User: The site on this DUF4375 domain-containing protein is largely helical and crowded with acidic side chains, with some nonpolar ones among them. How can a nanobody make up for stripping water from so much charge?

Target: MSTHVDEIWNRALDLDSPAAATHPGDAALLTVLTFHGLVMDGGLLNAVELHMNDDVYPVDAVVDAYRFFGLEDAGGAIDNAVLELRERASDEDGEDDEDAAEERIDATYTLDDTDVEDALRVVLTNDPDAFAPLG

Starting nanobody: QVQLQESGGGLVQPGGSLRLSCAASGSTFGNLRMGWYRQAPGKQREQVATIYTSGLTKYADSVKGRFTISRDNAKNTVYLQMNSLKPEDTAVYYCNARDLIRRSPSGRSWGQGTQVTVSS

Expert: In principle, by supplying charged or polar partners and covering the nonpolar patches. All structures and binding effects here are computed, not measured. Numbering runs sequentially along each chain, not by an antibody scheme. Each design alters the parent sequence, meaning the best nanobody so far.

User: Does L100F/R103Y, in CDR3, make the nanobody a weaker binder?

Expert: Yes, it is predicted to be far weaker, with no reliable bound structure. In the parent, Leu100 rests against the target's Asn46, Glu49 and Leu50, while Arg103 bonds to the target's Val39 backbone and pairs with its Asp106. Two aromatic rings may fit poorly here, but their effects cannot be separated.

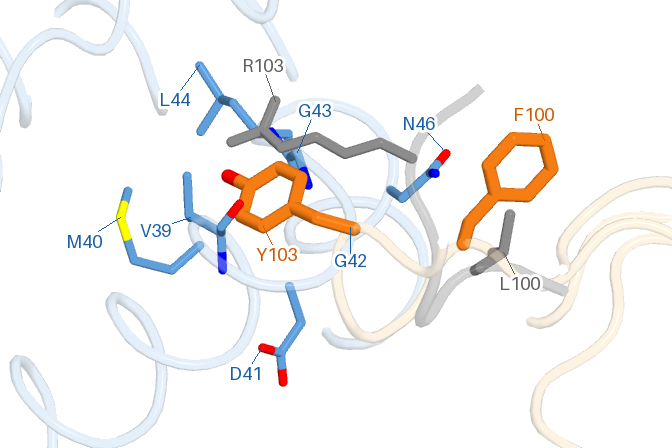
L100F/R103Y is overlaid on the parent's pose near target Val39, Gly42 and Asn46, with old side chains gray, new ones orange and target residues blue. Only one of the repeated predictions is pictured each time, with dashes for its possible hydrogen bonds; the text goes by what most predictions agree on, which may be fewer bonds.

User: Suppose R103K alone is present. Is the binder poorer?

Expert: No, the prediction is a better one, and it becomes the parent sequence. Lys103 gives up arginine's bonds to target Val39 and Asp106, keeps touching Gly42 and adds Gly43. A slimmer cation may sit more easily against these glycines, though the contacts alone do not explain the gain.

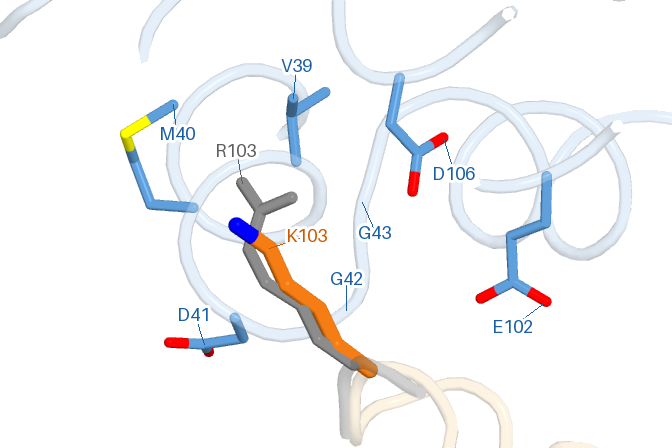
R103K is shown with target Val39, Gly42, Gly43 and Asp106.

User: Does T53V/R102I/K103R weaken or strengthen the grip?

Expert: Neither; the modelled grip is essentially unchanged, so the parent stays. Arg103 regains its old bonds, while Ile102, like the arginine it replaces, only grazes the target. In CDR2, Val53 keeps a backbone hydrogen bond to target Glu49 and trades threonine's other bonds for packing on Glu49 and Leu50. Since arginine at 103 fared worse before, the other two substitutions may be compensating.

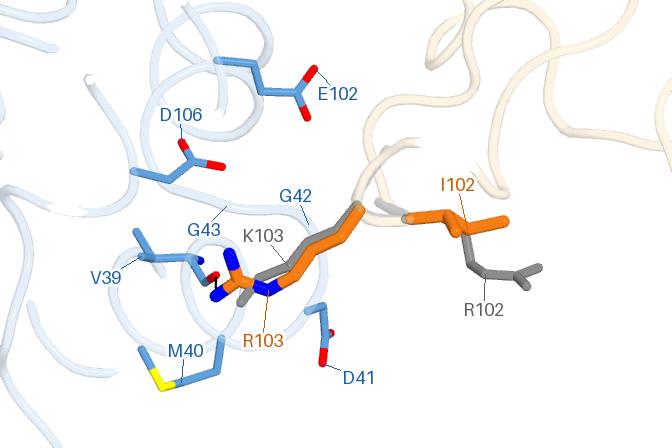
K103R and R102I are shown near target Val39, Gly42 and Asp106.

User: Is L56Y/Y59G/L100I predicted to strengthen or weaken binding?

Expert: It is predicted to weaken it greatly, leaving no dependable pose. The design replaces two packing leucines, Leu56 on target Ala89 and Leu100 on target Asn46, Glu49 and Leu50. Tyr59 has no steady contact, but glycine there could loosen the nanobody's strand. Any of the three could be responsible.

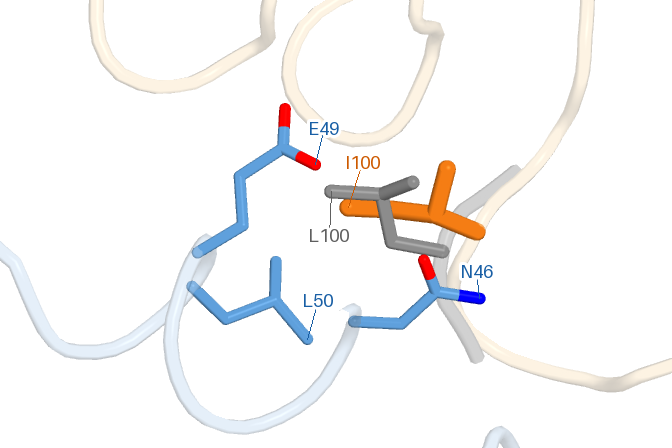
L100I is shown with target Asn46, Glu49 and Leu50.

User: Does L56Y/Y59F enhance binding?

Expert: No, it reduces predicted binding. Tyr56 loses leucine's contact with target Ala89, and position 59 still makes no lasting contact. The nanobody's Arg108 picks up target Glu95 and Glu98, apparently without making up the difference. The lost packing at 56 is the likelier cause.

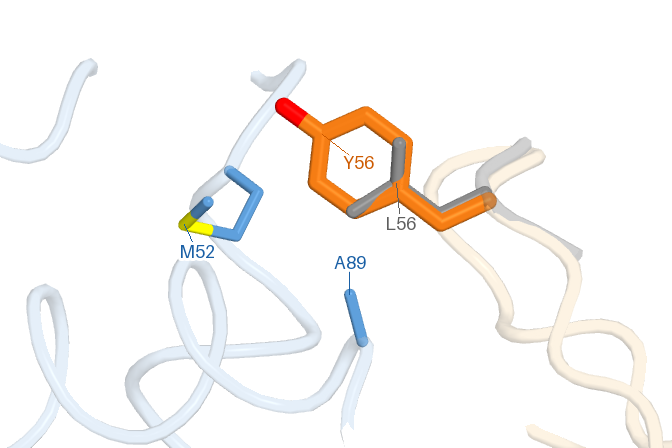
L56Y is shown with target Met52 and Ala89.

User: Would Y59H/S104N make it a weaker binder?

Expert: Not weaker, just about equivalent in the prediction, so it is not kept. His59 only brushes target Glu92. Asn104 preserves serine's hydrogen bond to target Asp99, though the backbone bond to Glu102 goes, as does the contact between the nanobody's Lys103 and target Gly43. Both positions seem to tolerate some change.

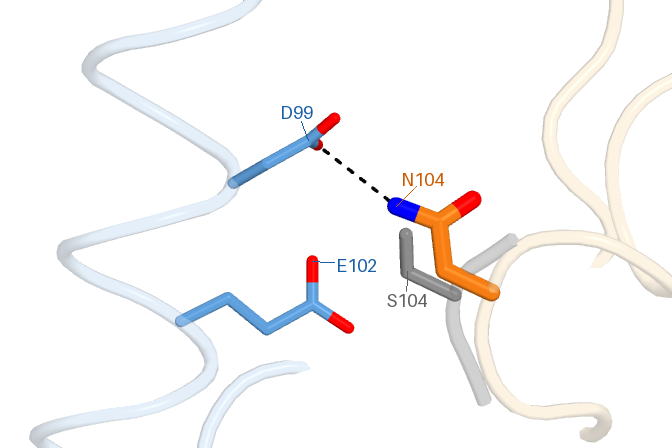
S104N is shown with target Asp99 and Glu102.

User: With Y52H/L56I, does the binder become poorer?

Expert: Yes, a poorer one is expected. In the parent, Tyr52 lies against target Glu49 and Leu85 and hydrogen-bonds to Glu98. His52 bonds to Glu49 but no longer reaches the other two, and the nanobody's Arg33 loses its bond to target Asn46. Ile56 still touches target Ala89, so suspicion falls on the smaller, more polar ring.

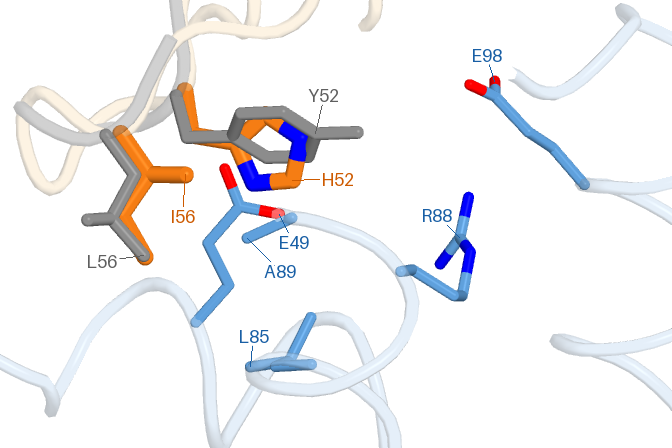
Y52H/L56I is shown with target Glu49, Leu85, Ala89 and Glu98.

User: What does S54T/I101T do to the grip?

Expert: It strengthens the modelled grip, and both substitutions enter the parent sequence. Thr54 repeats serine's packing on target Met52 and backbone bond to Asn53, while Thr101 stays marginal, like the isoleucine. Elsewhere, the nanobody's Arg33 gains a salt bridge to target Glu102 and escapes the like charge of Arg88, although its Lys58 now approaches that arginine and its Tyr52 loses the bond to Glu98. The benefit may be indirect, and neither substitution can claim it alone.

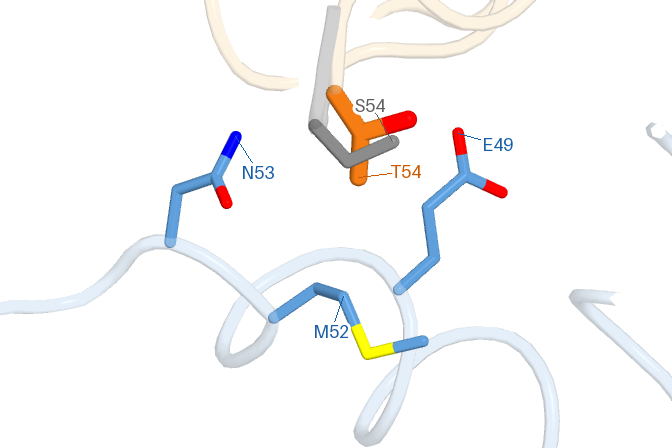
S54T is shown with target Glu49, Met52 and Asn53.

User: Is R102L expected to strengthen or weaken binding?

Expert: It is expected to weaken it. Both side chains merely skim target Asp41, Gly42 and Asn46. Elsewhere, the nanobody's Tyr52 loses contact with target Ala89 and its Thr53 regains a bond to the Glu49 backbone. These shifts offer no clear explanation, and lost charge is a doubtful one, since isoleucine at 102 appeared tolerated earlier.

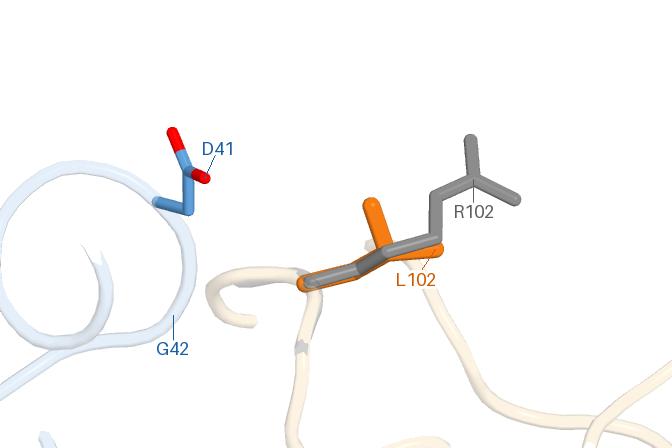
R102L is shown with target Asp41 and Gly42.

User: Does T53V/R102I/S104G enhance binding?

Expert: Yes, it enhances predicted binding, and all three carry forward. Val53 keeps the backbone bond and packing with target Glu49, losing only the hydroxyl's bond. Ile102 remains peripheral, and Gly104 gives up the bond to target Asp99. No new contact accounts for the gain. Exposed hydrogen bonds may be worth little in competition with water, and glycine may let CDR3 settle differently.

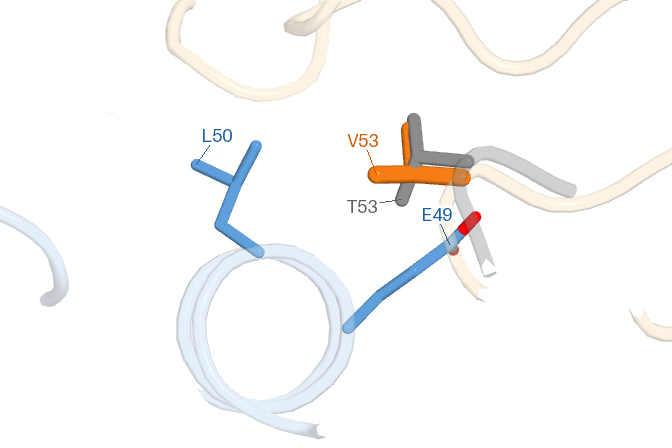
T53V is shown with target Glu49 and Leu50.

User: Is a nanobody with Y52F/L56W a weaker binder?

Expert: Not weaker; it is predicted to be stronger, and becomes the parent sequence. Phe52 loses tyrosine's bond to the target's Arg88 backbone but still covers Glu49, Leu85 and Ala89. Where Leu56 touched only target Ala89, Trp56 also spans Met52, Leu85 and Arg86. The nanobody's Tyr59 gains a backbone bond to target Asp91, and its Lys103 a salt bridge to Asp106. The broad indole plausibly helps by covering a nonpolar patch that tyrosine failed to engage, though it is not tested alone.

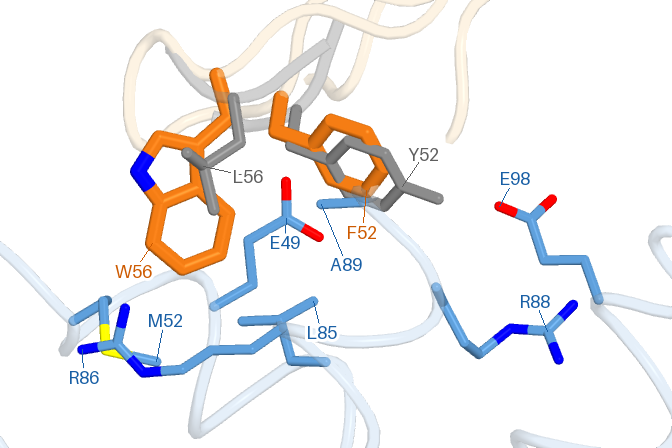
Y52F/L56W is shown with target Glu49, Met52, Leu85, Arg86 and Ala89.

User: Suppose F52K/I102A/K103L is present. Is the binder poorer?

Expert: Yes, far poorer in the prediction, with no credible docking. Lysine puts a charge where Phe52 covered target Leu85 and Ala89, and Leu103 cannot replace lysine's salt bridge to target Asp106. Either seems costlier than trimming the peripheral Ile102, but none is isolated.

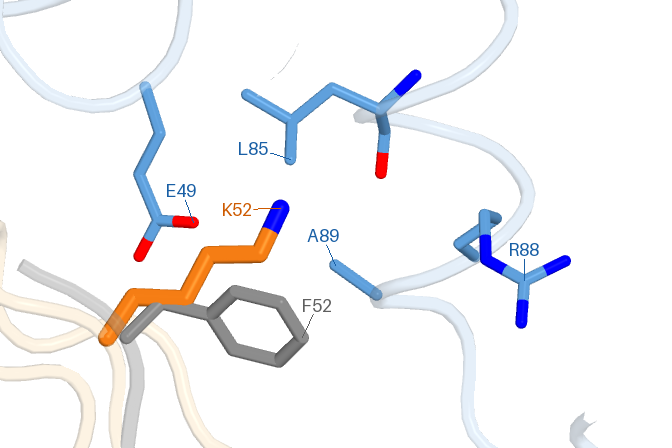
F52K is overlaid on the parent's pose near target Glu49, Leu85, Arg88 and Ala89.

User: Does W56L/T57W/R98S weaken or strengthen the grip?

Expert: It weakens the modelled grip sharply. Leu56 holds none of tryptophan's contacts, and Trp57 only grazes target Ala89, so a neighbouring indole is no replacement. Ser98 loses arginine's salt bridge to target Glu102, and the nanobody's Arg33 loses its bridge to Glu98. Packing and charge pairing suffer together.

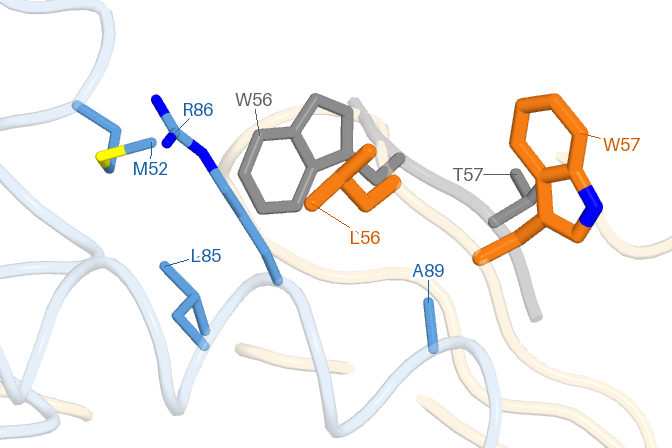
W56L and T57W are shown with target Met52, Leu85, Arg86 and Ala89.

User: Is G30L/T54Y predicted to strengthen or weaken binding?

Expert: It is predicted to weaken it greatly. Leu30, in CDR1, hardly meets target Leu50, just like the glycine. Tyr54 touches more than threonine did, adding target Glu49 and Leu85, but the nanobody's Trp56 loses Leu85 and its Tyr59 loses the bond to Asp91. The new ring may crowd the tryptophan, or the loss of glycine may strain CDR1.

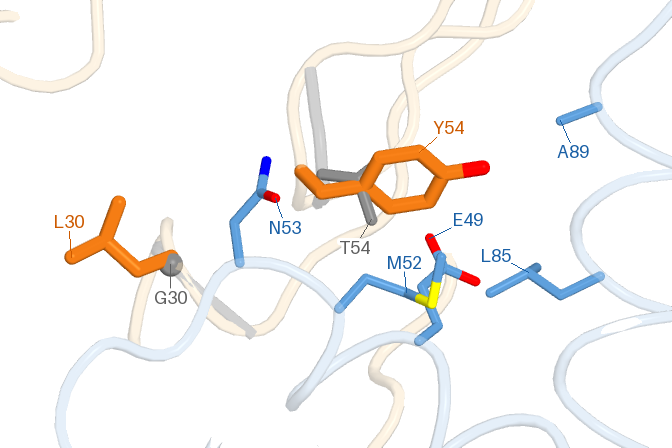
T54Y and G30L are shown with target Glu49, Met52, Asn53 and Leu85.

User: Does R33L enhance binding?

Expert: No, it reduces predicted binding drastically, and no trustworthy complex emerges. Arg33, in CDR1, hydrogen-bonds to target Asn46 and forms salt bridges with Glu49, Glu98 and Glu102. Leucine can do none of this, probably leaving the clustered carboxylates without a central partner.

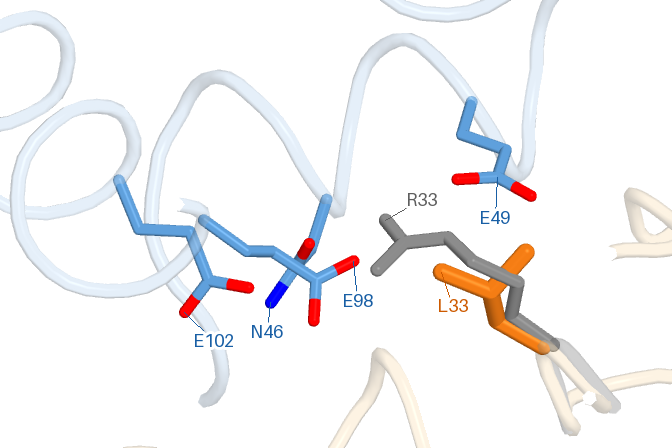
R33L is overlaid on the parent's pose near target Asn46, Glu49, Glu98 and Glu102.

User: Which design is best overall?

Expert: The one carrying Y52F/T53V/S54T/L56W/I101T/R102I/R103K/S104G. It is predicted to bind far better than the starting nanobody, with a confidently modelled interface.

Final nanobody: QVQLQESGGGLVQPGGSLRLSCAASGSTFGNLRMGWYRQAPGKQREQVATIFVTGWTKYADSVKGRFTISRDNAKNTVYLQMNSLKPEDTAVYYCNARDLTIKGPSGRSWGQGTQVTVSS

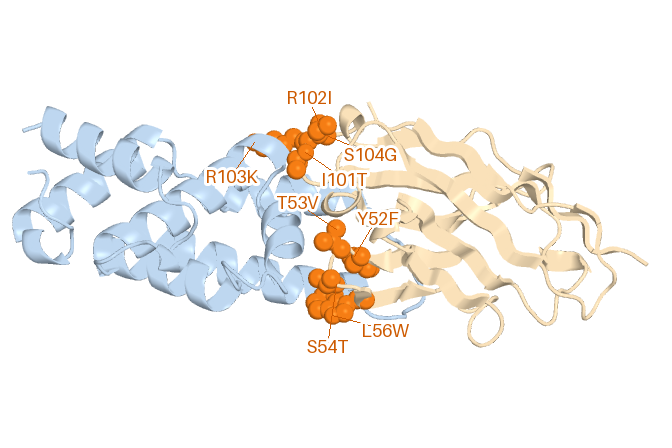
The final complex has the target in pale blue, the nanobody in pale orange and the side chains that differ from the start as orange spheres.

User: What does this target want from a binder?

Expert: The predictions favor cations facing its acids, above all the nanobody's Arg33 among target Glu49, Glu98 and Glu102. The nanobody's Lys58, Arg98 and Arg108 add further salt bridges, and at 103, beside target Gly42, Gly43 and Asp106, lysine is preferred to arginine.

They also favor nonpolar cover from CDR2, with Phe52 and Trp56 over the target patch around Met52, Leu85 and Ala89. Compact side chains suit 53 and 54, whose backbones bond to target Glu49 and Asn53. Leu100 is best left against target Leu50, although it is only ever replaced in combination.

They argue against removing the charge at 33 or putting leucine at 102 and, less certainly, against polar or charged residues at 52, tyrosine at 54 or 56, and uncharged ones at 98 or 103. More contacts at one position need not mean a better design.